The binder covered a patch of cytidine deaminase from Burkholderiales made up of several strands, their neighboring loops, a little helix and the N-terminus. It was a nanobody, and it reached this surface with its three binding loops (CDR1 to CDR3) and part of its framework. All structures and changes in binding described here were computed, not measured.

Target sequence: MTHHALIEAAKAAREKAYAPYSNFKVGAALVTNDGKVFHGCNVENASYGLCNCAERTALFSALAAGYRPGEFAAIAVVGETHGPIAPCGACRQVMIELGKPTLEVVLTNMQGDVRVTSAGDLLPDAFYLA

Starting nanobody: QVQLQESGGGLVQAGGSLRLSCAASGNTSGLYRMGWYRQAPGKEREFVAAITRRGYTDYADSVKGRFTISRDNAKNTVYLQMNSLKPEDTAVYYCASRALEYWGQGTQVTVSS

Predicted starting complex, target first:
Amino acid sequence: MTHHALIEAAKAAREKAYAPYSNFKVGAALVTNDGKVFHGCNVENASYGLCNCAERTALFSALAAGYRPGEFAAIAVVGETHGPIAPCGACRQVMIELGKPTLEVVLTNMQGDVRVTSAGDLLPDAFYLA
Amino acid sequence: QVQLQESGGGLVQAGGSLRLSCAASGNTSGLYRMGWYRQAPGKEREFVAAITRRGYTDYADSVKGRFTISRDNAKNTVYLQMNSLKPEDTAVYYCASRALEYWGQGTQVTVSS
């Protein structure tokens, strides 16, 4: 899976977003260590605490398909932002727990700006339960 | 354009050690995560270990405590120190990077009883 292909998968997923309240659409594509791809888009709710981000949708779908934490190589995230999109704090927590600090995170926008980082760099000193 | 080249494989007795290297060349600025994968005859390729540029690491359960991944960013090289080797570790070992876009050609590790 190339970065280009993963980003294009995230853009395609973004087109399916349900964002009637903010009109801000985000897409995500997650590739597993064995090469399977899972997709996510944000899904809003009138009760804002029930909104769910694209990144979480992709990761939850992978676990529902039988993948376990740490079995992921990379996730791409795209939104219509000036620079590469920044994941929210809740998504950073989910990415670090399910993707481990080693998960490669490819952040982009609709203009082709790209930032490559990791879940560990996005959330230093993350909360863990032993 | 990135090229990954593995080295350091060979034949070793059970209980022995080997150190694999993966040298990256070309436009390496986009290589954040480097991983080791292995494929035994008749089996699917499996994850072994990964390291990020800042040194976060992760390991497959089957190799935890025996294998150590490390990296020398100045040389664009990643290492896999394999200790307490078992016949079950016999495989071709590949390194990969950039969301599994780039793969090396592989290096054979054979662990005899």

Residues are numbered sequentially along each chain, not by an antibody scheme. Each candidate was made from the template, meaning the best design so far.

The first candidate combined G30N in CDR1 with Y56L in CDR2. G30 had no steady partner, while Y56 lay against target P101 and G120 and hydrogen-bonded to the latter's backbone. When the pair was modeled, the complex was about as stable as before, and the template stayed. N30 found no partner either, and L56 kept the packing without the bond. That bond may have been dispensable, although new contacts from binder A50 and D58 to target T102 could have compensated.

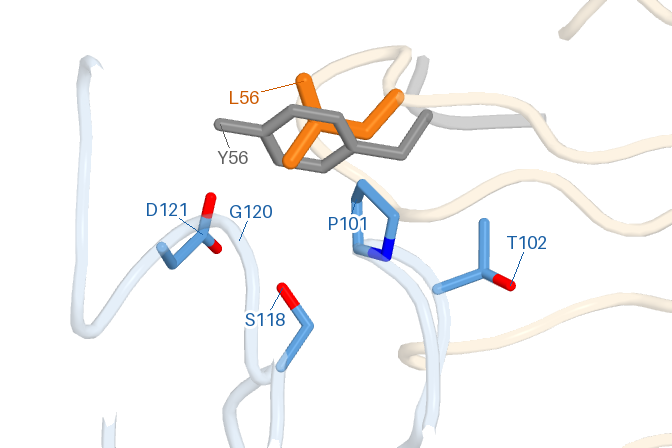
Y56L near target P101 and G120, with the old side chain gray, the new one orange and target residues blue. The close-ups each come from a single predicted structure, whose polar contacts are dashed; the description keeps to bonds found in a majority of the models.

Y32H changed a CDR1 tyrosine that rested on target strand residues V116, T117 and S118 and hydrogen-bonded to target D121. With histidine, the complex was predicted to be more stable, and this became the template. H32 touched target V116 and bonded to its backbone, while binder R98 gained a hydrogen bond to target H3 and binder R33 lost some of its own. The smaller polar ring probably suited the strand better.

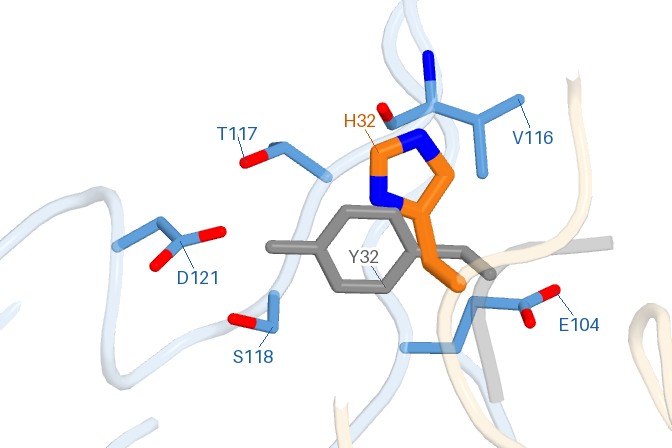
Y32H beside target V116, T117, S118 and D121.

A50G and L100V trimmed a CDR2 alanine touching target T102 and a CDR3 leucine touching target N33 and A73. Their predicted effect was a large reduction in binding, and both were dropped. The nanobody could no longer be placed reliably. Lost nonpolar packing was a plausible cause, though neither mutation could be singled out.

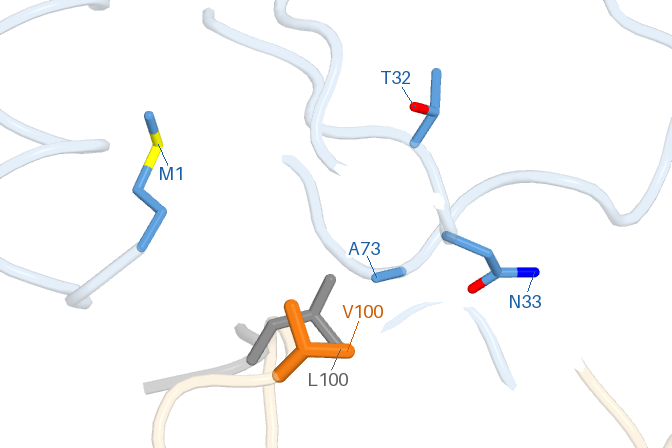
L100V near target N33 and A73.

R33N and R98K replaced two arginines. R33 in CDR1 lay against target A73 and E104 and hydrogen-bonded to target N33 and the backbones of F72 and T102; R98 in CDR3 touched and bonded to target H3. When modeled, the complex was greatly destabilized, so the template stood. The new asparagine bonded to target E104 and the T117 backbone, the lysine moved to target F72, T102 and E104, and binder R54 lost its salt bridge to target D121. The rearranged contacts were apparently a poor substitute.

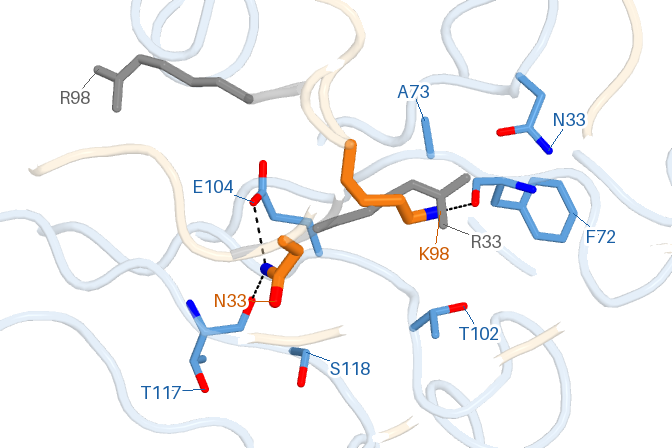
R33N and R98K among target N33, F72, T102, E104 and T117.

R33E, made alone, reversed the charge of the arginine lying against target A73 and E104. The complex was expected to be far less stable, and the candidate was discarded. No dependable binding arrangement emerged. Glutamate cannot donate arginine's hydrogen bonds, and target E104 would probably repel it.

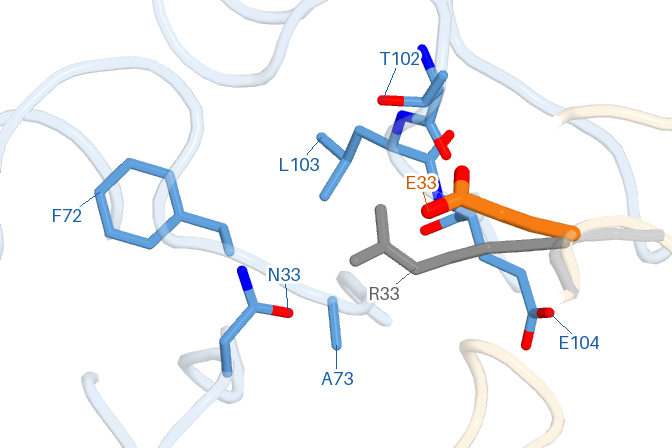
R33E laid onto the template's pose, near target N33, F72, T102 and E104.

R33I put a branched hydrocarbon into the same polar network. Judged against the template, predicted binding fell steeply, and arginine stayed. Again the nanobody's position was uncertain. Since an uncharged replacement also fared badly, arginine's reach, positive charge or hydrogen bonding seemed to be what mattered.

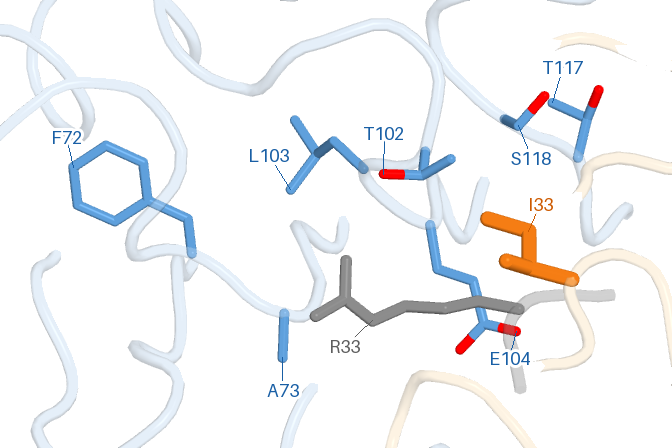
R33I near target F72, A73, T102 and E104.

Y56F removed the hydroxyl from the tyrosine bonded to target G120, while L100F enlarged the residue on target N33 and A73. Modeling them together stabilized the complex, and both entered the template. F56 lay on target P101, G120 and D121, F100 kept leucine's partners, and a backbone hydrogen bond to target E104 passed from binder A99 to R33. A broader ring at position 100 may have packed better, but this candidate did not separate the mutations.

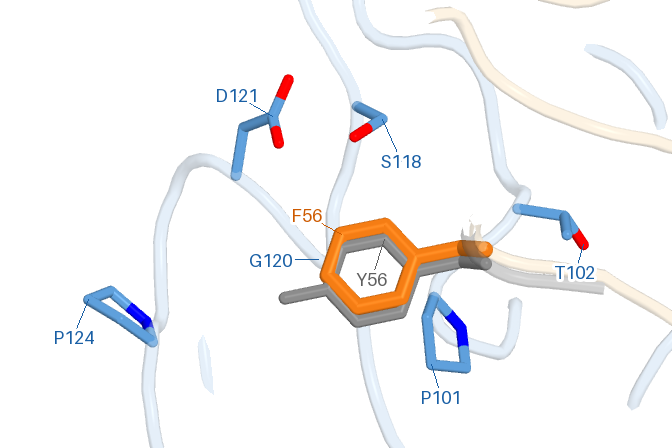
Y56F against target P101, G120 and D121.

H32Y restored tyrosine where histidine touched target V116. With this reversal, the complex was predicted to be less stable, so histidine remained. Y32 touched target V116 and T117, and elsewhere binder E44 came near the similarly charged target D34. Both directions of the swap thus favored histidine, perhaps because tyrosine's bulk seated the nanobody less comfortably.

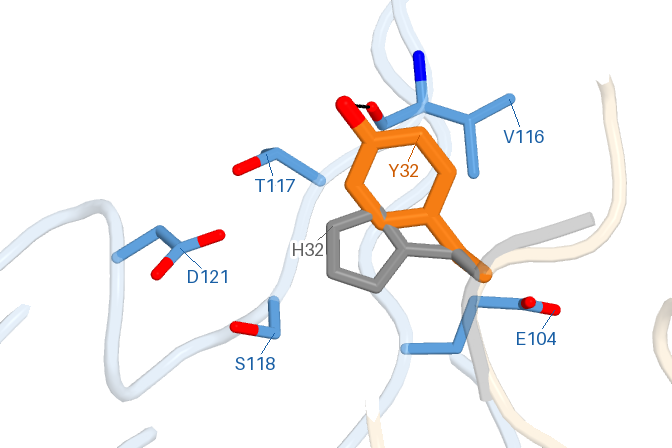
H32Y beside target V116 and T117.

T52I altered a CDR2 threonine resting on target T102. The computed effect was a reduction in binding, and it was not kept. I52 reached target S118 as well as T102, so added contact did not mean improvement. A larger, wholly nonpolar side chain may have been ill suited between those hydroxyl-bearing residues.

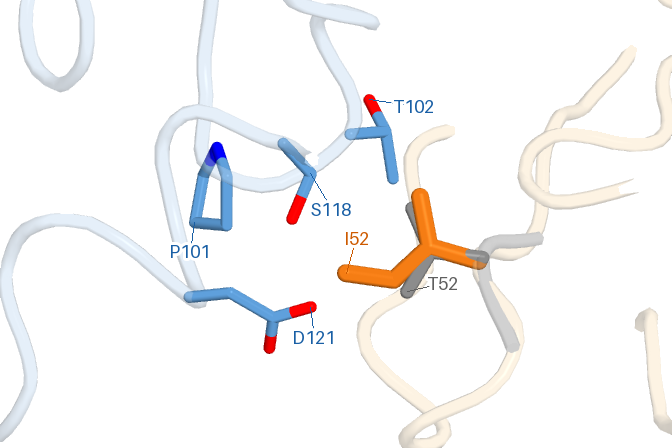
T52I near target T102 and S118.

D58K and E101L removed two acids. D58 in CDR2 touched target T102 and formed a salt bridge with target K100; E101 in CDR3 touched target T2 and bonded backbone to backbone with target M1. When the pair was modeled, the complex was severely destabilized, and both were rejected. No convincing placement was found. Lysine probably turned attraction to target K100 into repulsion, though the leucine may also have contributed.

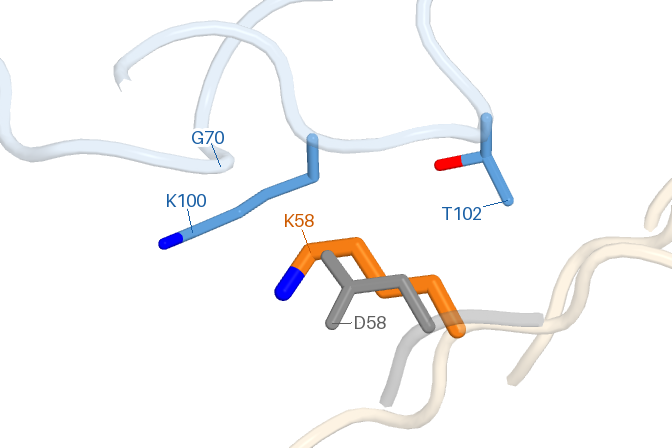
D58K near target K100 and T102.

A50S added a hydroxyl to a CDR2 residue that now only grazed target T102. With serine, the complex was expected to be much less stable, and alanine stayed. S50 made the same faint contact, while binder R33 lost its bond to the target F72 backbone. The contacts did not readily explain so large a loss.

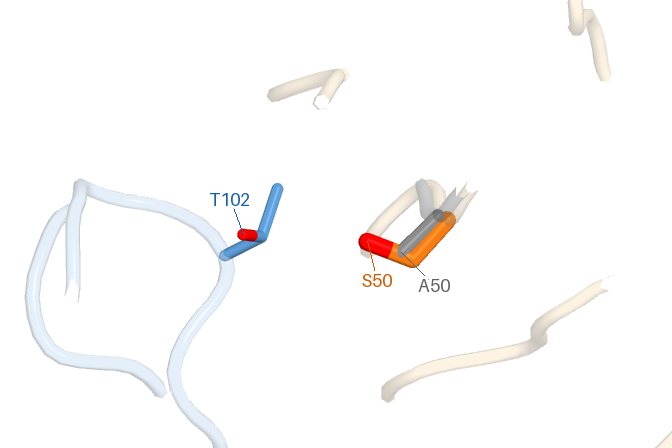
A50S beside target T102.

E101D shortened the CDR3 glutamate that met target M1 and T2. Relative to the template, predicted binding declined, and the mutation was set aside. D101 had no lasting contact, and the nanobody shifted, gaining some packing but losing hydrogen bonds to target H3, N33 and F72. Keeping the charge was apparently insufficient without glutamate's length.

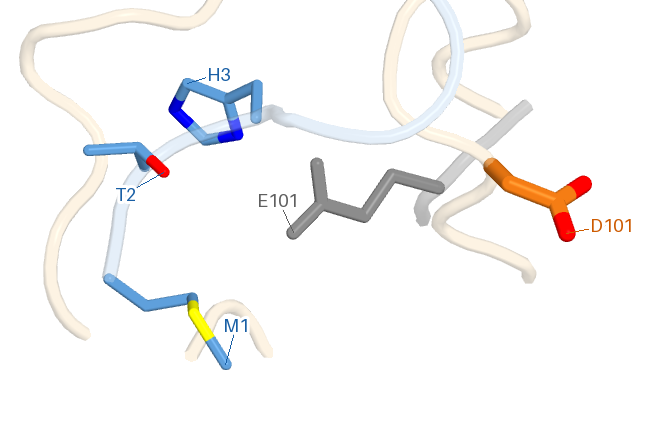
E101D near target M1, T2 and H3.

R33H and F100W changed the arginine bonded to target N33, F72 and E104 and the phenylalanine on target N33 and A73. Once modeled, they greatly destabilized the complex, and neither was retained. There was no trustworthy arrangement to inspect. Losing arginine could have sufficed, given the earlier replacements, so tryptophan's own effect remained unknown.

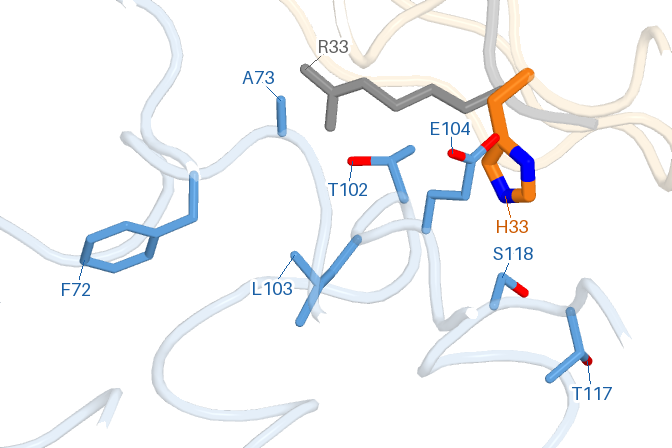
R33H near target F72, A73 and E104.

H32Q replaced the histidine on target V116, and R54S shortened the CDR2 arginine that formed a salt bridge with target D121. With both, the complex was predicted to be more stable, and this became the template. Q32 spread across target E104, V116 and T117, while S54 hydrogen-bonded to target D121. Flexible glutamine may have followed the strands better, and exposed salt bridges often contribute little, but neither mutation was tested alone.

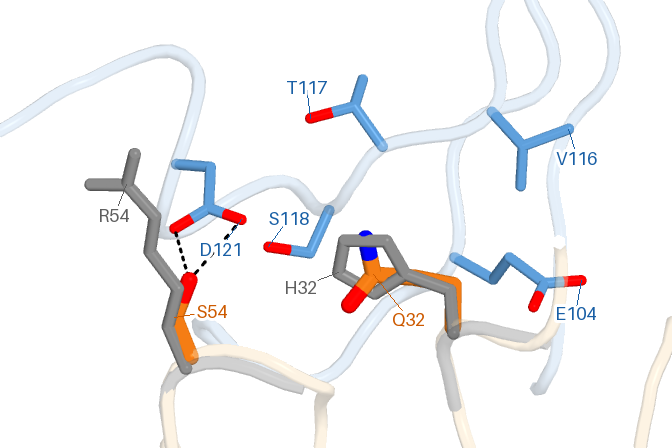
H32Q and R54S with target E104, V116, T117 and D121.

R33N returned alongside F56S, changing the arginine on target A73 and E104 and the ring on target P101, G120 and D121. The predicted effect was a large loss of binding, leaving the template unchanged. The asparagine again bonded to target E104 and T117, S56 merely brushed target P101 and T102, and binder Q32 lost part of its packing. Both replacements were plausibly too short to do their predecessors' work.

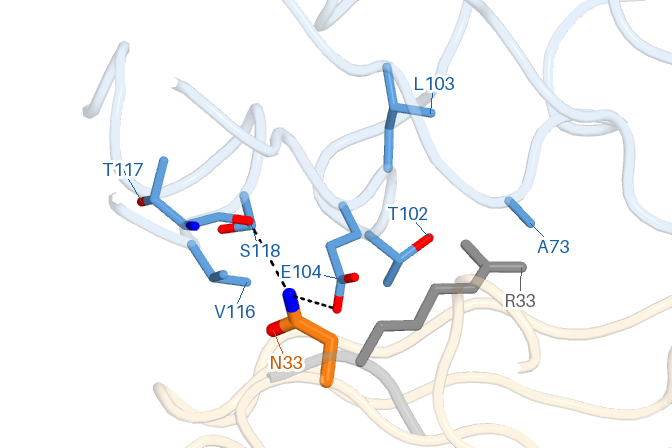
R33N near target A73, T102, E104 and T117.

F56Y returned a hydroxyl to the ring on target P101, G120 and D121. When it was modeled, stability was essentially unaffected, and phenylalanine stayed. Y56 kept the packing and regained the bond to the target G120 backbone, which therefore seemed to add little. This also suggested that L100F had driven the earlier gain made with Y56F.

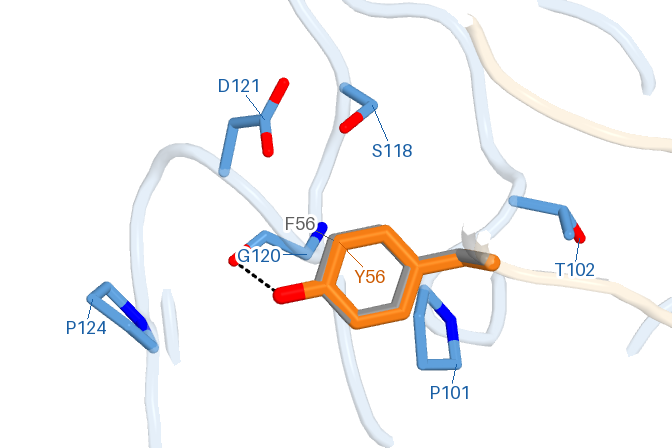
F56Y against target P101, G120 and D121.

T57N changed a CDR2 residue skimming target T102, and A99Y enlarged a CDR3 alanine lightly touching the target's N-terminus, V31, A74 and E104. With these mutations, the complex was expected to be less stable, and they were dropped. N57 remained peripheral. Y99 packed and hydrogen-bonded along the target's N-terminus and pressed on its L6, V31 and A74, but binder E101 lost its bond to target M1. Tyrosine may have crowded its neighbors, although T57N could not be excluded.

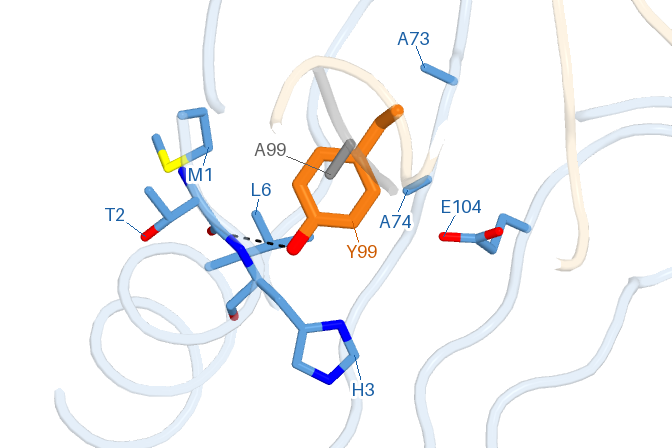
A99Y among target M1, T2, H3, L6 and A74.

R98H and A99G changed the arginine bonded to target H3 and that same lightly engaged alanine. Their computed effect was a steep reduction in binding, and the template was kept. H98 still touched target H3 but lost the hydrogen bond, while the G99 backbone bonded to target E104. The missing bond, a floppier loop, or both may have been responsible.

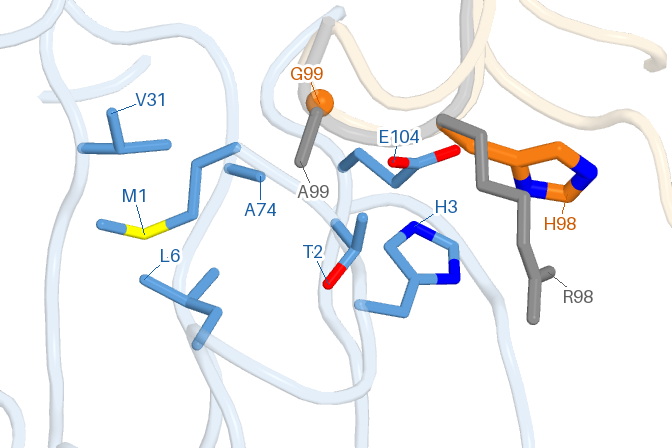
R98H and A99G near target H3, V31, A74 and E104.

The best design overall carried Y32Q, R54S, Y56F and L100F. It was predicted to bind far better than the starting nanobody, with a confidently modeled interface.

Final nanobody: QVQLQESGGGLVQAGGSLRLSCAASGNTSGLQRMGWYRQAPGKEREFVAAITRSGFTDYADSVKGRFTISRDNAKNTVYLQMNSLKPEDTAVYYCASRAFEYWGQGTQVTVSS

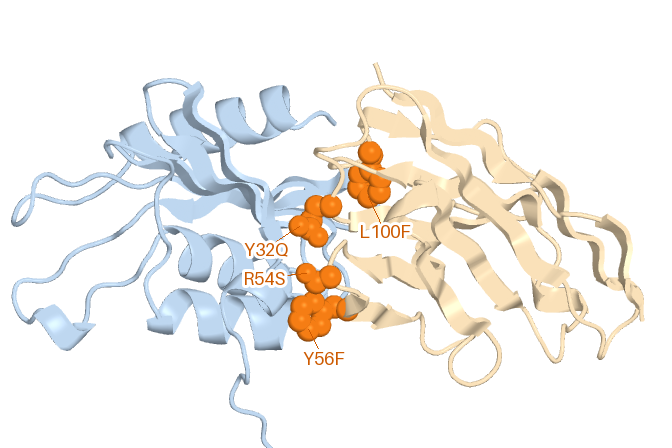
The whole final complex, with the target pale blue, the binder pale orange and the side chains that differ from the start as orange spheres.

Above all, the predictions favored arginine at binder position 33, linking target N33, F72, A73, T102 and E104; every candidate lacking it fared far worse. Around it they favored a polar side chain smaller than tyrosine at 32, against target V116, and a nonpolar face at 56, over target P101 and G120, with the hydroxyl optional. Phenylalanine at 100, which joined framework Y37 and F47 around target N33, and serine at 54, bonded to target D121, were each favored as part of a paired change.

The predictions also favored keeping binder R98 and E101 at the target's N-terminus, A50, T52 and D58 near target T102, and alanine at 99. They argued against a hydroxyl at 50, extra nonpolar bulk at 52 and a shorter acid at 101, and against assuming that a side chain helps simply because it touches more of the target.